Designing a minibinder for ferrous iron transport protein A

How can a small protein cover exposed hydrophobic side chains when charged groups lie right beside them? Burying nonpolar surface is favorable, but taking water away from a charge is costly unless a polar partner replaces it. This is the problem posed by a site on ferrous iron transport protein A from Bacteroidota. Every structure and outcome here is a computed prediction, and none comes from an experiment.

Target sequence: MTTLDQLRPGDTRTITNLRSSDLTIKLLEMGLLPGKAVQFNFKAPLGCPISVQISGYSLSLRIDEARLIEVA

Starting binder: GEEEAIRAAREAAREIAAKHGLEIDAELPLDLGDDYVLFTVLKDKNGKVYRASLYFDKKTRIIRLRSPDEPLSEPYEVRVQ

A model of the two together, with the target as the first chain:
């Protein structure tokens, strides 16, 4: 099982699940839904934030947020 | 249990959708500890997307609506028998 923080620039995967957390609803509201394709843009030198492309726009995520997003 | 709670939340989502002339596009059930939550994506006839979360409080059995999208920010509260 792979989470979003484990990807590399240029990787494109499909979101399969979000792990339960007090942050999960926020991530869903941002458009990070199961079935959506996500492309990894970059991870900042300190490991955070992580930039991804989804549905025609970019999102910046903390590493603890990205770890909640399972992809395949 | 969870099946009953999600069924009730789904019925609430249908009521809210009907009230606002929206179609339910997707649903995602979640267990967030104190609540079962049904995260719901809705759309209008133009394809505009609205998001709603139906929180079923496990102790009180009250369903409450939360949404970042007008008009779904209005109060909603239903007690499940």
């Amino acid at each position: 099982m792979t989470t979003l923080d484990q990807l590399r620039p240029g990787d494109t995967r499909t979101i399969t699940n979000l792990r339960s957390s007090d942050l999960t609803i926020k991530l869903l509201e941002m458009g990070l839904l199961p079935g959506k394709a996500v492309q990894f843009n970059f991870k900042a030198p300190l490991g955070c934030p992580i930039s991804v492309q989804i549905s025609g726009y970019s999102l910046s995520l903390r590493i603890d947020e990205a770890r909640l997003i399972e992809v395949a | 249990g969870e099946e009953e709670a999600i069924r009730a939340a789904r019925e609430a989502a249908r009521e809210i959708a009907a009230k606002h002339g929206l179609e339910i596009d997707a649903e995602l059930p979640l267990d967030l500890g104190d609540d079962y939550v049904l995260f719901t994506v809705l759309k209008d006839k133009n394809g505009k997307v609205y998001r709603a979360s139906l929180y079923f409080d496990k102790k009180t059995r009250i369903i409450r609506l939360r949404s970042p999208d007008e008009p779904l920010s209005e109060p909603y509260e239903v007690r499940v028998q």

The binder faces the target with a beta sheet. Its L28 lies against target L28 and P34, its F39 against target L28, E29 and L33, and its V41 against target L33. Binder R51 hydrogen bonds to the backbone of target E29. Each mutant is compared with its parent, the best design so far, and substitutions always refer to the binder.

Does V41Y/Y55G make the binder bind the target better?

Result: No, predicted binding is far worse. In the parent, V41 on strand 2 rests on target L33, and Y55 on strand 3 grazes target I25. The mutant has no reliable pose. Tyrosine may crowd the space valine fills, while glycine removes a ring and may loosen the strand.

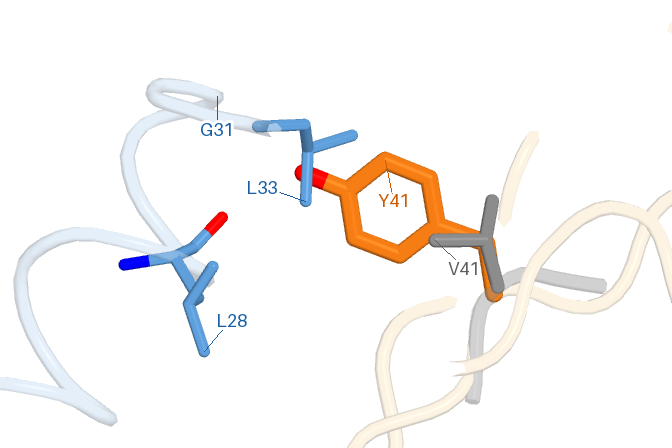
V41Y beside target L28, G31 and L33, with the old side chain gray, the new one orange and target residues blue. Throughout, dashed lines are the polar contacts of just the one model drawn; the discussion ignores those that don't recur across predictions.

What would you expect from applying A26S/P29L to the binder?

Result: Expect stronger binding, and this mutant becomes the parent. Neither strand 1 position holds a steady target contact beforehand. Now S26 brushes target L33 and K36, while L29 still makes no contact. Binder R51 gains packing against target Y57, and binder L28 loses it with target L28. Replacing proline restores a backbone NH and may regularize the strand, though either substitution could be responsible.

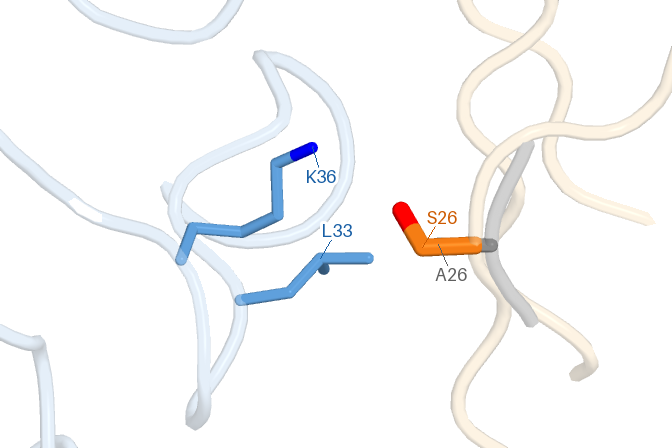
A26S near target L33 and K36.

After L28Q/R66K, does the binder attach better than before?

Result: No, it is predicted to attach less well. Q28 on strand 1 still meets target P34. K66 on strand 4 keeps arginine's salt bridge to target E29 and also packs against it. The contacts do not explain the decline, although a polar amide may suit the proline ring less than leucine does.

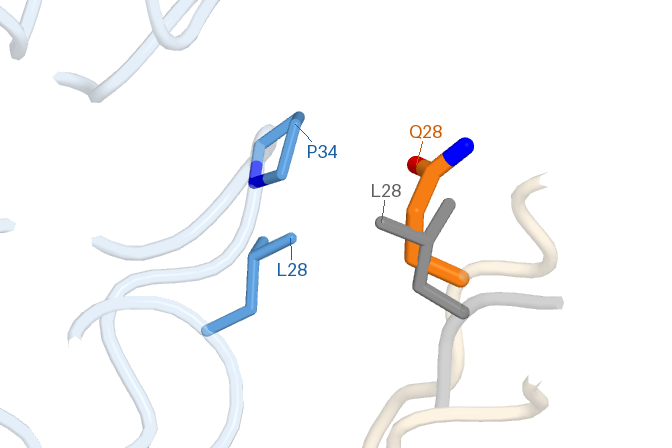
L28Q near target L28 and P34.

Does V49L/R66H push affinity up or down?

Result: Down, in the prediction. V49 on strand 3 touches target S55 and Y57, whereas leucine keeps only S55. H66 lies against target E29 without the former salt bridge, as fits a shorter, mostly neutral side chain. Either loss could matter.

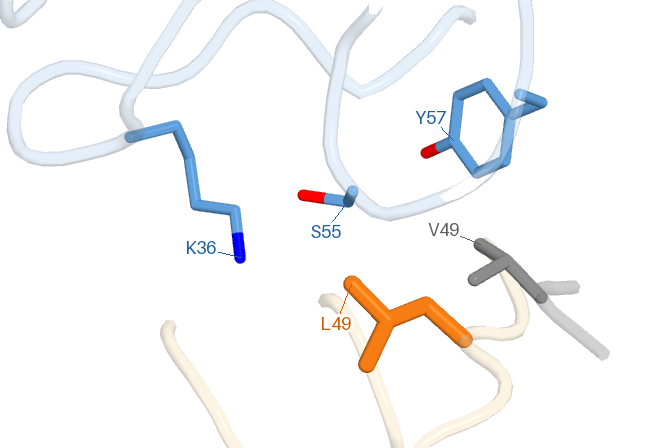
V49L among target K36, S55 and Y57.

Is F39K/P68K a help, a hindrance or neither?

Result: A large hindrance to predicted binding. The parent's F39 on strand 2 covers target I25, L28 and E29, while its loop residue P68 only skims E29. The mutant cannot be placed with confidence. Lysine might seem a good neighbor for glutamate, but it probably cannot replace a ring against this largely nonpolar helix face.

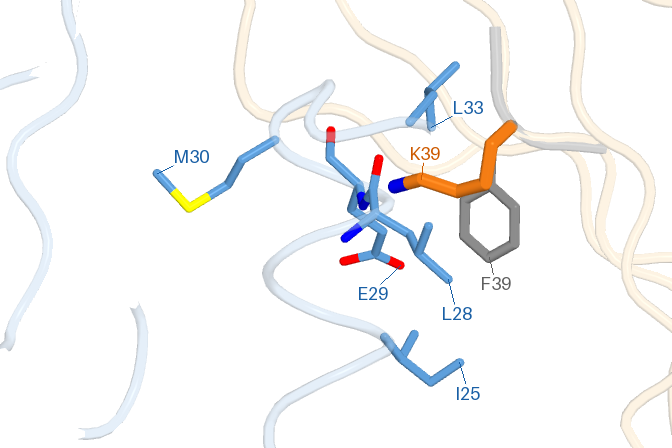
F39K facing target I25, L28, E29, M30 and L33.

In what direction, if any, does D25E/R66K move binding?

Result: Downward, as computed. Both salt bridges disappear, from D25 on strand 1 to target K36 and from R66 to target E29. The binder shifts, bringing its L30 onto target T24 and I25 and drawing its V49 off target S55 and Y57. Both charges are conserved, so side chain length and shape seem to matter too.

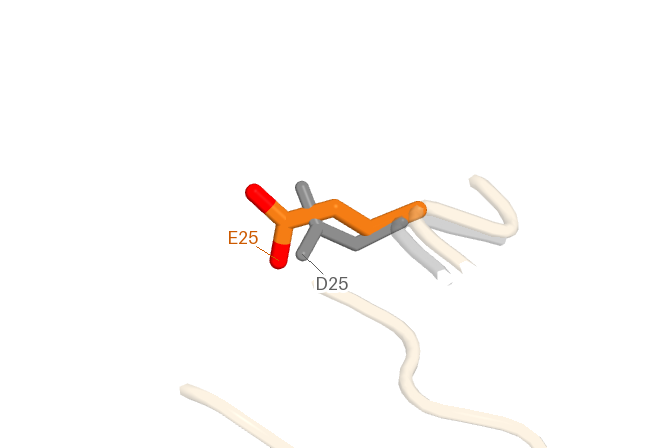
D25E, with no target residue close enough to be drawn.

Does L29I/E70D improve binding?

Result: No, predicted binding stays about the same, and the parent is kept. Binder position 29 on strand 1 and position 70 in a loop have no lasting contact with the target before or after these conservative substitutions.

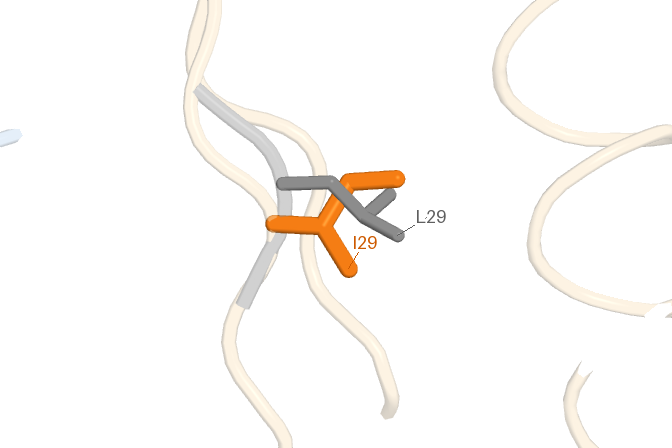
L29I, with no target residue near enough to show.

What would you expect of D25E/L28M?

Result: Expect weaker binding. Where leucine meets only target P34, methionine also reaches target L18 and L28. However, the salt bridge from binder position 25 to target K36 is lost, and the pose shifts, taking binder L32 and F39 off target I25. Both mutants containing D25E slip, suggesting that the shorter aspartate helps hold the alignment.

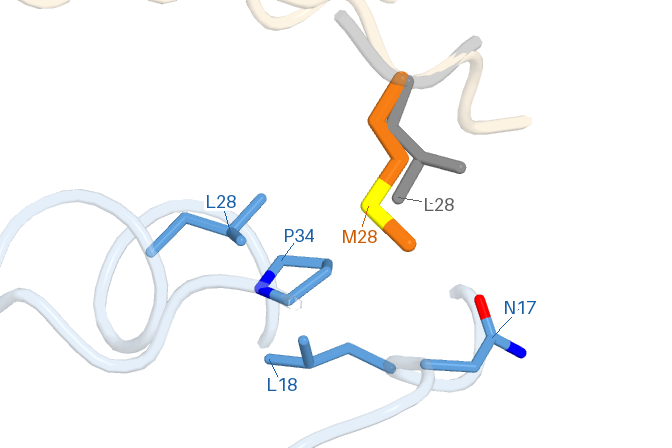
L28M near target N17, L18, L28 and P34.

Does the binder attach better after F39M/S53N?

Result: No, it attaches far less well in the prediction, with no dependable pose. The parent's F39 lies across target I25, L28 and E29, and its S53 on strand 3 lightly touches E29. Flexible methionine may be a poor substitute for a flat ring, or asparagine may crowd the glutamate.

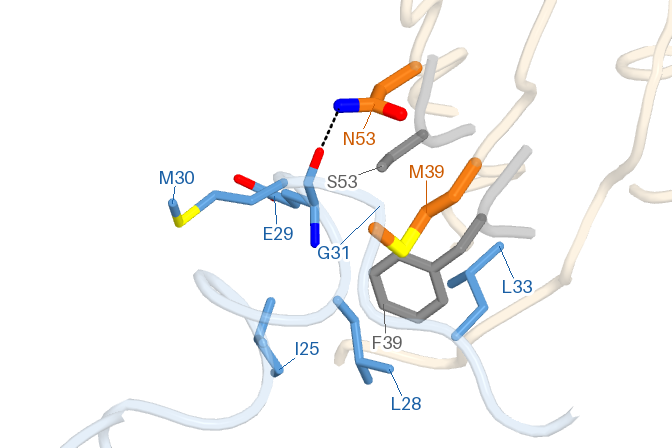
F39M/S53N opposite target I25, L28, E29 and L33.

Which way does R51V/R66H push affinity?

Result: Predicted affinity goes sharply down. In the parent, R51 on strand 3 hydrogen bonds to the backbone of target M30 and lies along target M30, G31 and Y57, while R66 pairs with target E29. No convincing complex emerges for the mutant. Valine lacks arginine's reach and side chain donors, and histidine is mostly uncharged, so both anchors are probably lost.

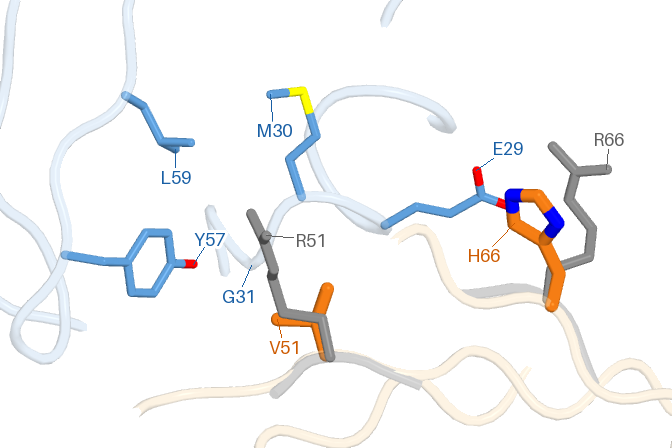
R51V/R66H near target E29, M30, G31 and Y57.

What is your verdict on S53K/Y55N: help, hindrance or neither?

Result: A severe hindrance, by the computation, leaving the binder's placement uncertain. In the parent, Y55 hydrogen bonds to target E29 and S53 just reaches it. Asparagine is probably too short to preserve that bond, and lysine, despite its complementary charge, may not fit where serine does.

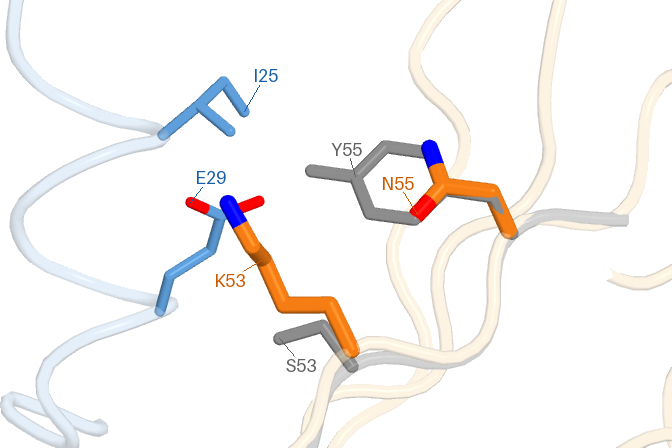
S53K/Y55N beside target I25 and E29.

Where, if anywhere, does G21N/L32R/V41I move binding?

Result: Upward, in the prediction, and all three substitutions pass into the parent. V41 only grazes target G31, L33 and S55, whereas I41 settles against L33. In the binder's loops, R32 keeps leucine's contact with target I25, and position 21 stays off the target. Binder S26 gains a hydrogen bond to target K36. Isoleucine plausibly fills a small gap while keeping the branched shape that strands favor, but its contribution is not isolated.

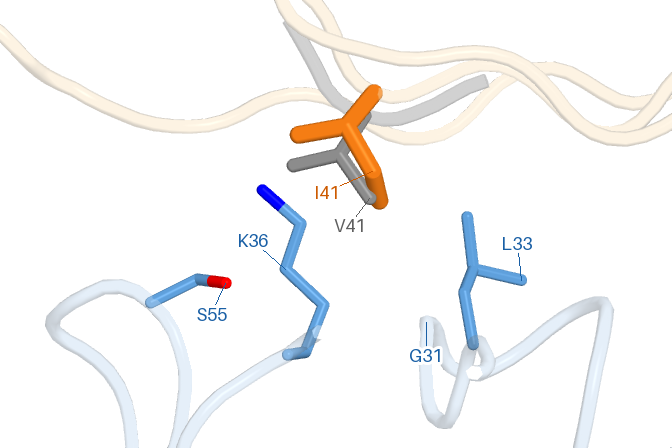
V41I among target G31, L33, K36 and S55.

Does R51L/Y55L make for better binding?

Result: No, modelled binding is much worse, and no trustworthy pose remains. The parent's R51 hydrogen bonds to the backbone of target M30, and its Y55 to target E29. Leucine side chains can form neither bond, and their hydrophobic surface apparently does not compensate.

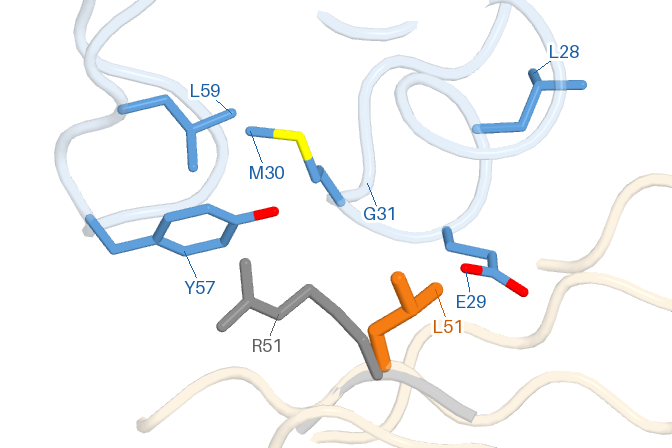
R51L near target E29, M30, G31 and Y57.

What should we expect from L28W/R51Y/Y55M?

Result: Expect much weaker binding, with no well-defined complex. The substitutions replace the binder's partners for target P34, for target M30 and Y57, and for target E29, respectively. Tyrosine can donate a hydrogen bond but lacks arginine's charge and flexibility, and methionine has no hydroxyl. With those changes alongside it, tryptophan cannot be judged separately.

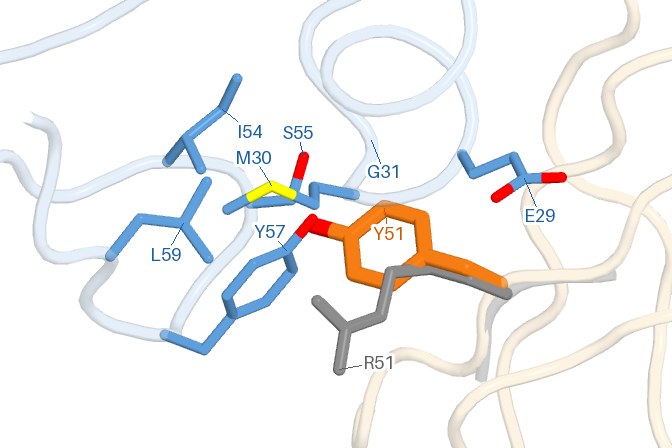
R51Y near target M30, G31, S55 and Y57.

With F39W/Y55L, does the binder attach better than its parent?

Result: No, its predicted attachment is far poorer and its pose unresolved. Tryptophan stays aromatic but may be too large for the place F39 occupies against target I25, L28 and E29. Leucine also removes the hydroxyl that bonds to target E29, which alone might account for the loss.

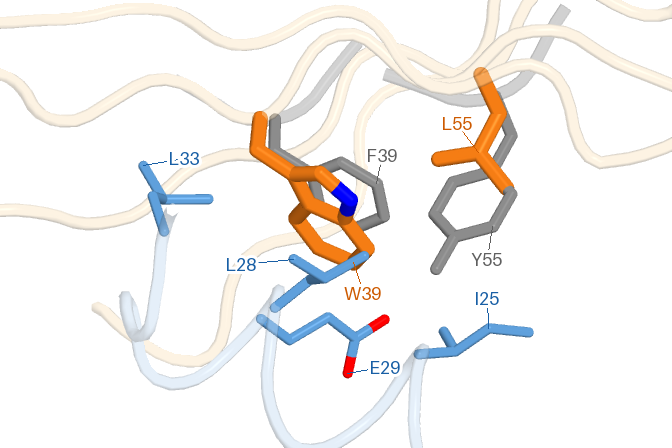
F39W/Y55L facing target I25, L28, E29 and L33.

Does affinity rise or fall with L28Y/L65V?

Result: It is predicted to rise, making this mutant the parent. Binder L28 touches only target P34, whereas Y28 spreads over target L28, L33 and P34. Binder F39 trades target I25 for L33. Position 65 on strand 4 has no steady target contact in either form, so the ring's broader coverage of the hydrophobic patch is the likelier cause.

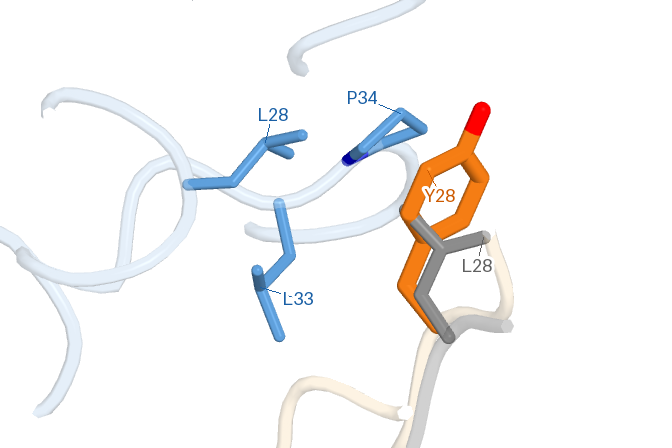
L28Y beside target L28, L33 and P34.

Does F39R/R51L help, hinder or do neither?

Result: It greatly hinders predicted binding, and no credible pose is found. The parent sets F39 against target L28, E29 and L33, and R51 against target M30 and Y57. The mutant keeps the net charge, but probably puts it on the nonpolar patch while leaving the backbone of target M30 without its partner.

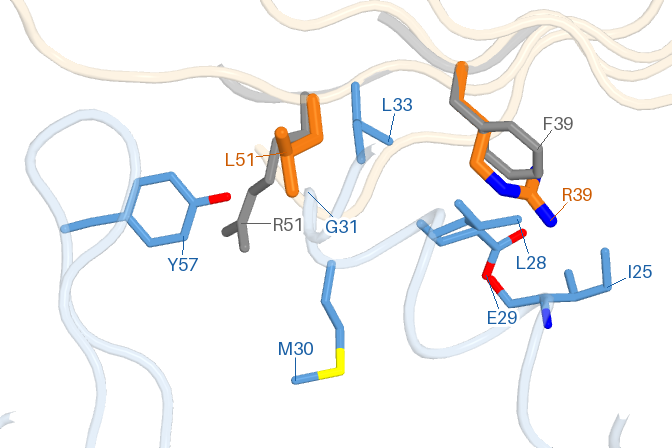
F39R/R51L opposite target L28, E29, M30, L33 and Y57.

In which direction, if either, does Y28Q/G33K take binding?

Result: Steeply downward, as modelled. Q28 retains contact with target L33 and P34 but loses target L28, and binder F39 loses target L33. Binder loop position 33 makes no steady contact as glycine or lysine. Both mutants with glutamine at 28 fall behind, pointing to a preference for nonpolar surface there, although replacing glycine may also strain the loop.

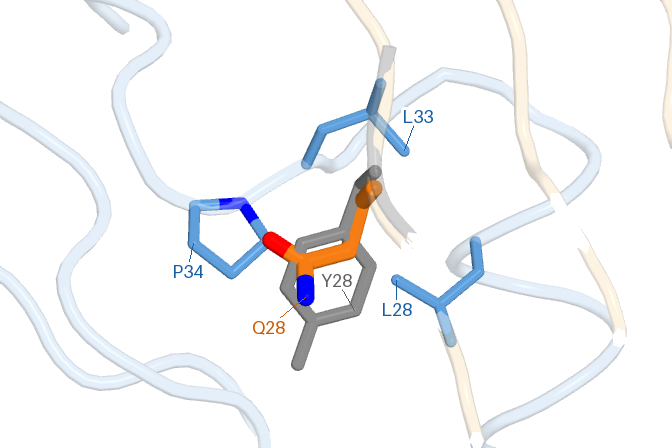
Y28Q beside target L28, L33 and P34.

The best design overall carries G21N/A26S/L28Y/P29L/L32R/V41I/L65V. It is predicted to bind far better than the starting binder, with a confidently modelled interface.

Final binder: GEEEAIRAAREAAREIAAKHNLEIDSEYLLDRGDDYVLFTILKDKNGKVYRASLYFDKKTRIIRVRSPDEPLSEPYEVRVQ

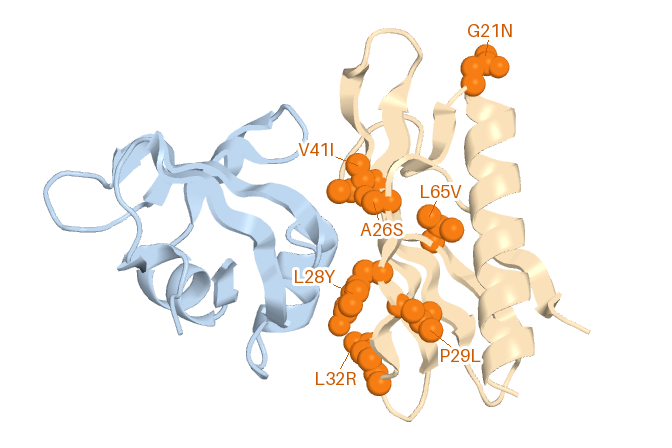
The final complex, with the target pale blue, the binder pale orange and side chains that differ from the start as orange spheres.

The predictions favor a sheet that covers target L28, L33 and P34 with nonpolar surface: tyrosine at binder position 28, phenylalanine at 39 and isoleucine at 41. Beside these, binder V49 rests on target Y57, and either leucine or arginine at 32 can meet target I25. They also favor polar partners of suitable reach: aspartate at 25 for target K36, arginine at 51 for the backbone of target M30, and tyrosine at 55 with arginine at 66 for target E29.

Because the substitutions come in groups, these individual preferences are inferences. The clearest warning is against replacing binder F39, R51 or Y55, since every mutant that does so is predicted to fare far worse. The predictions also argue against glutamine at 28, and against assuming that a side chain of the same charge will serve equally well at 25 or 66.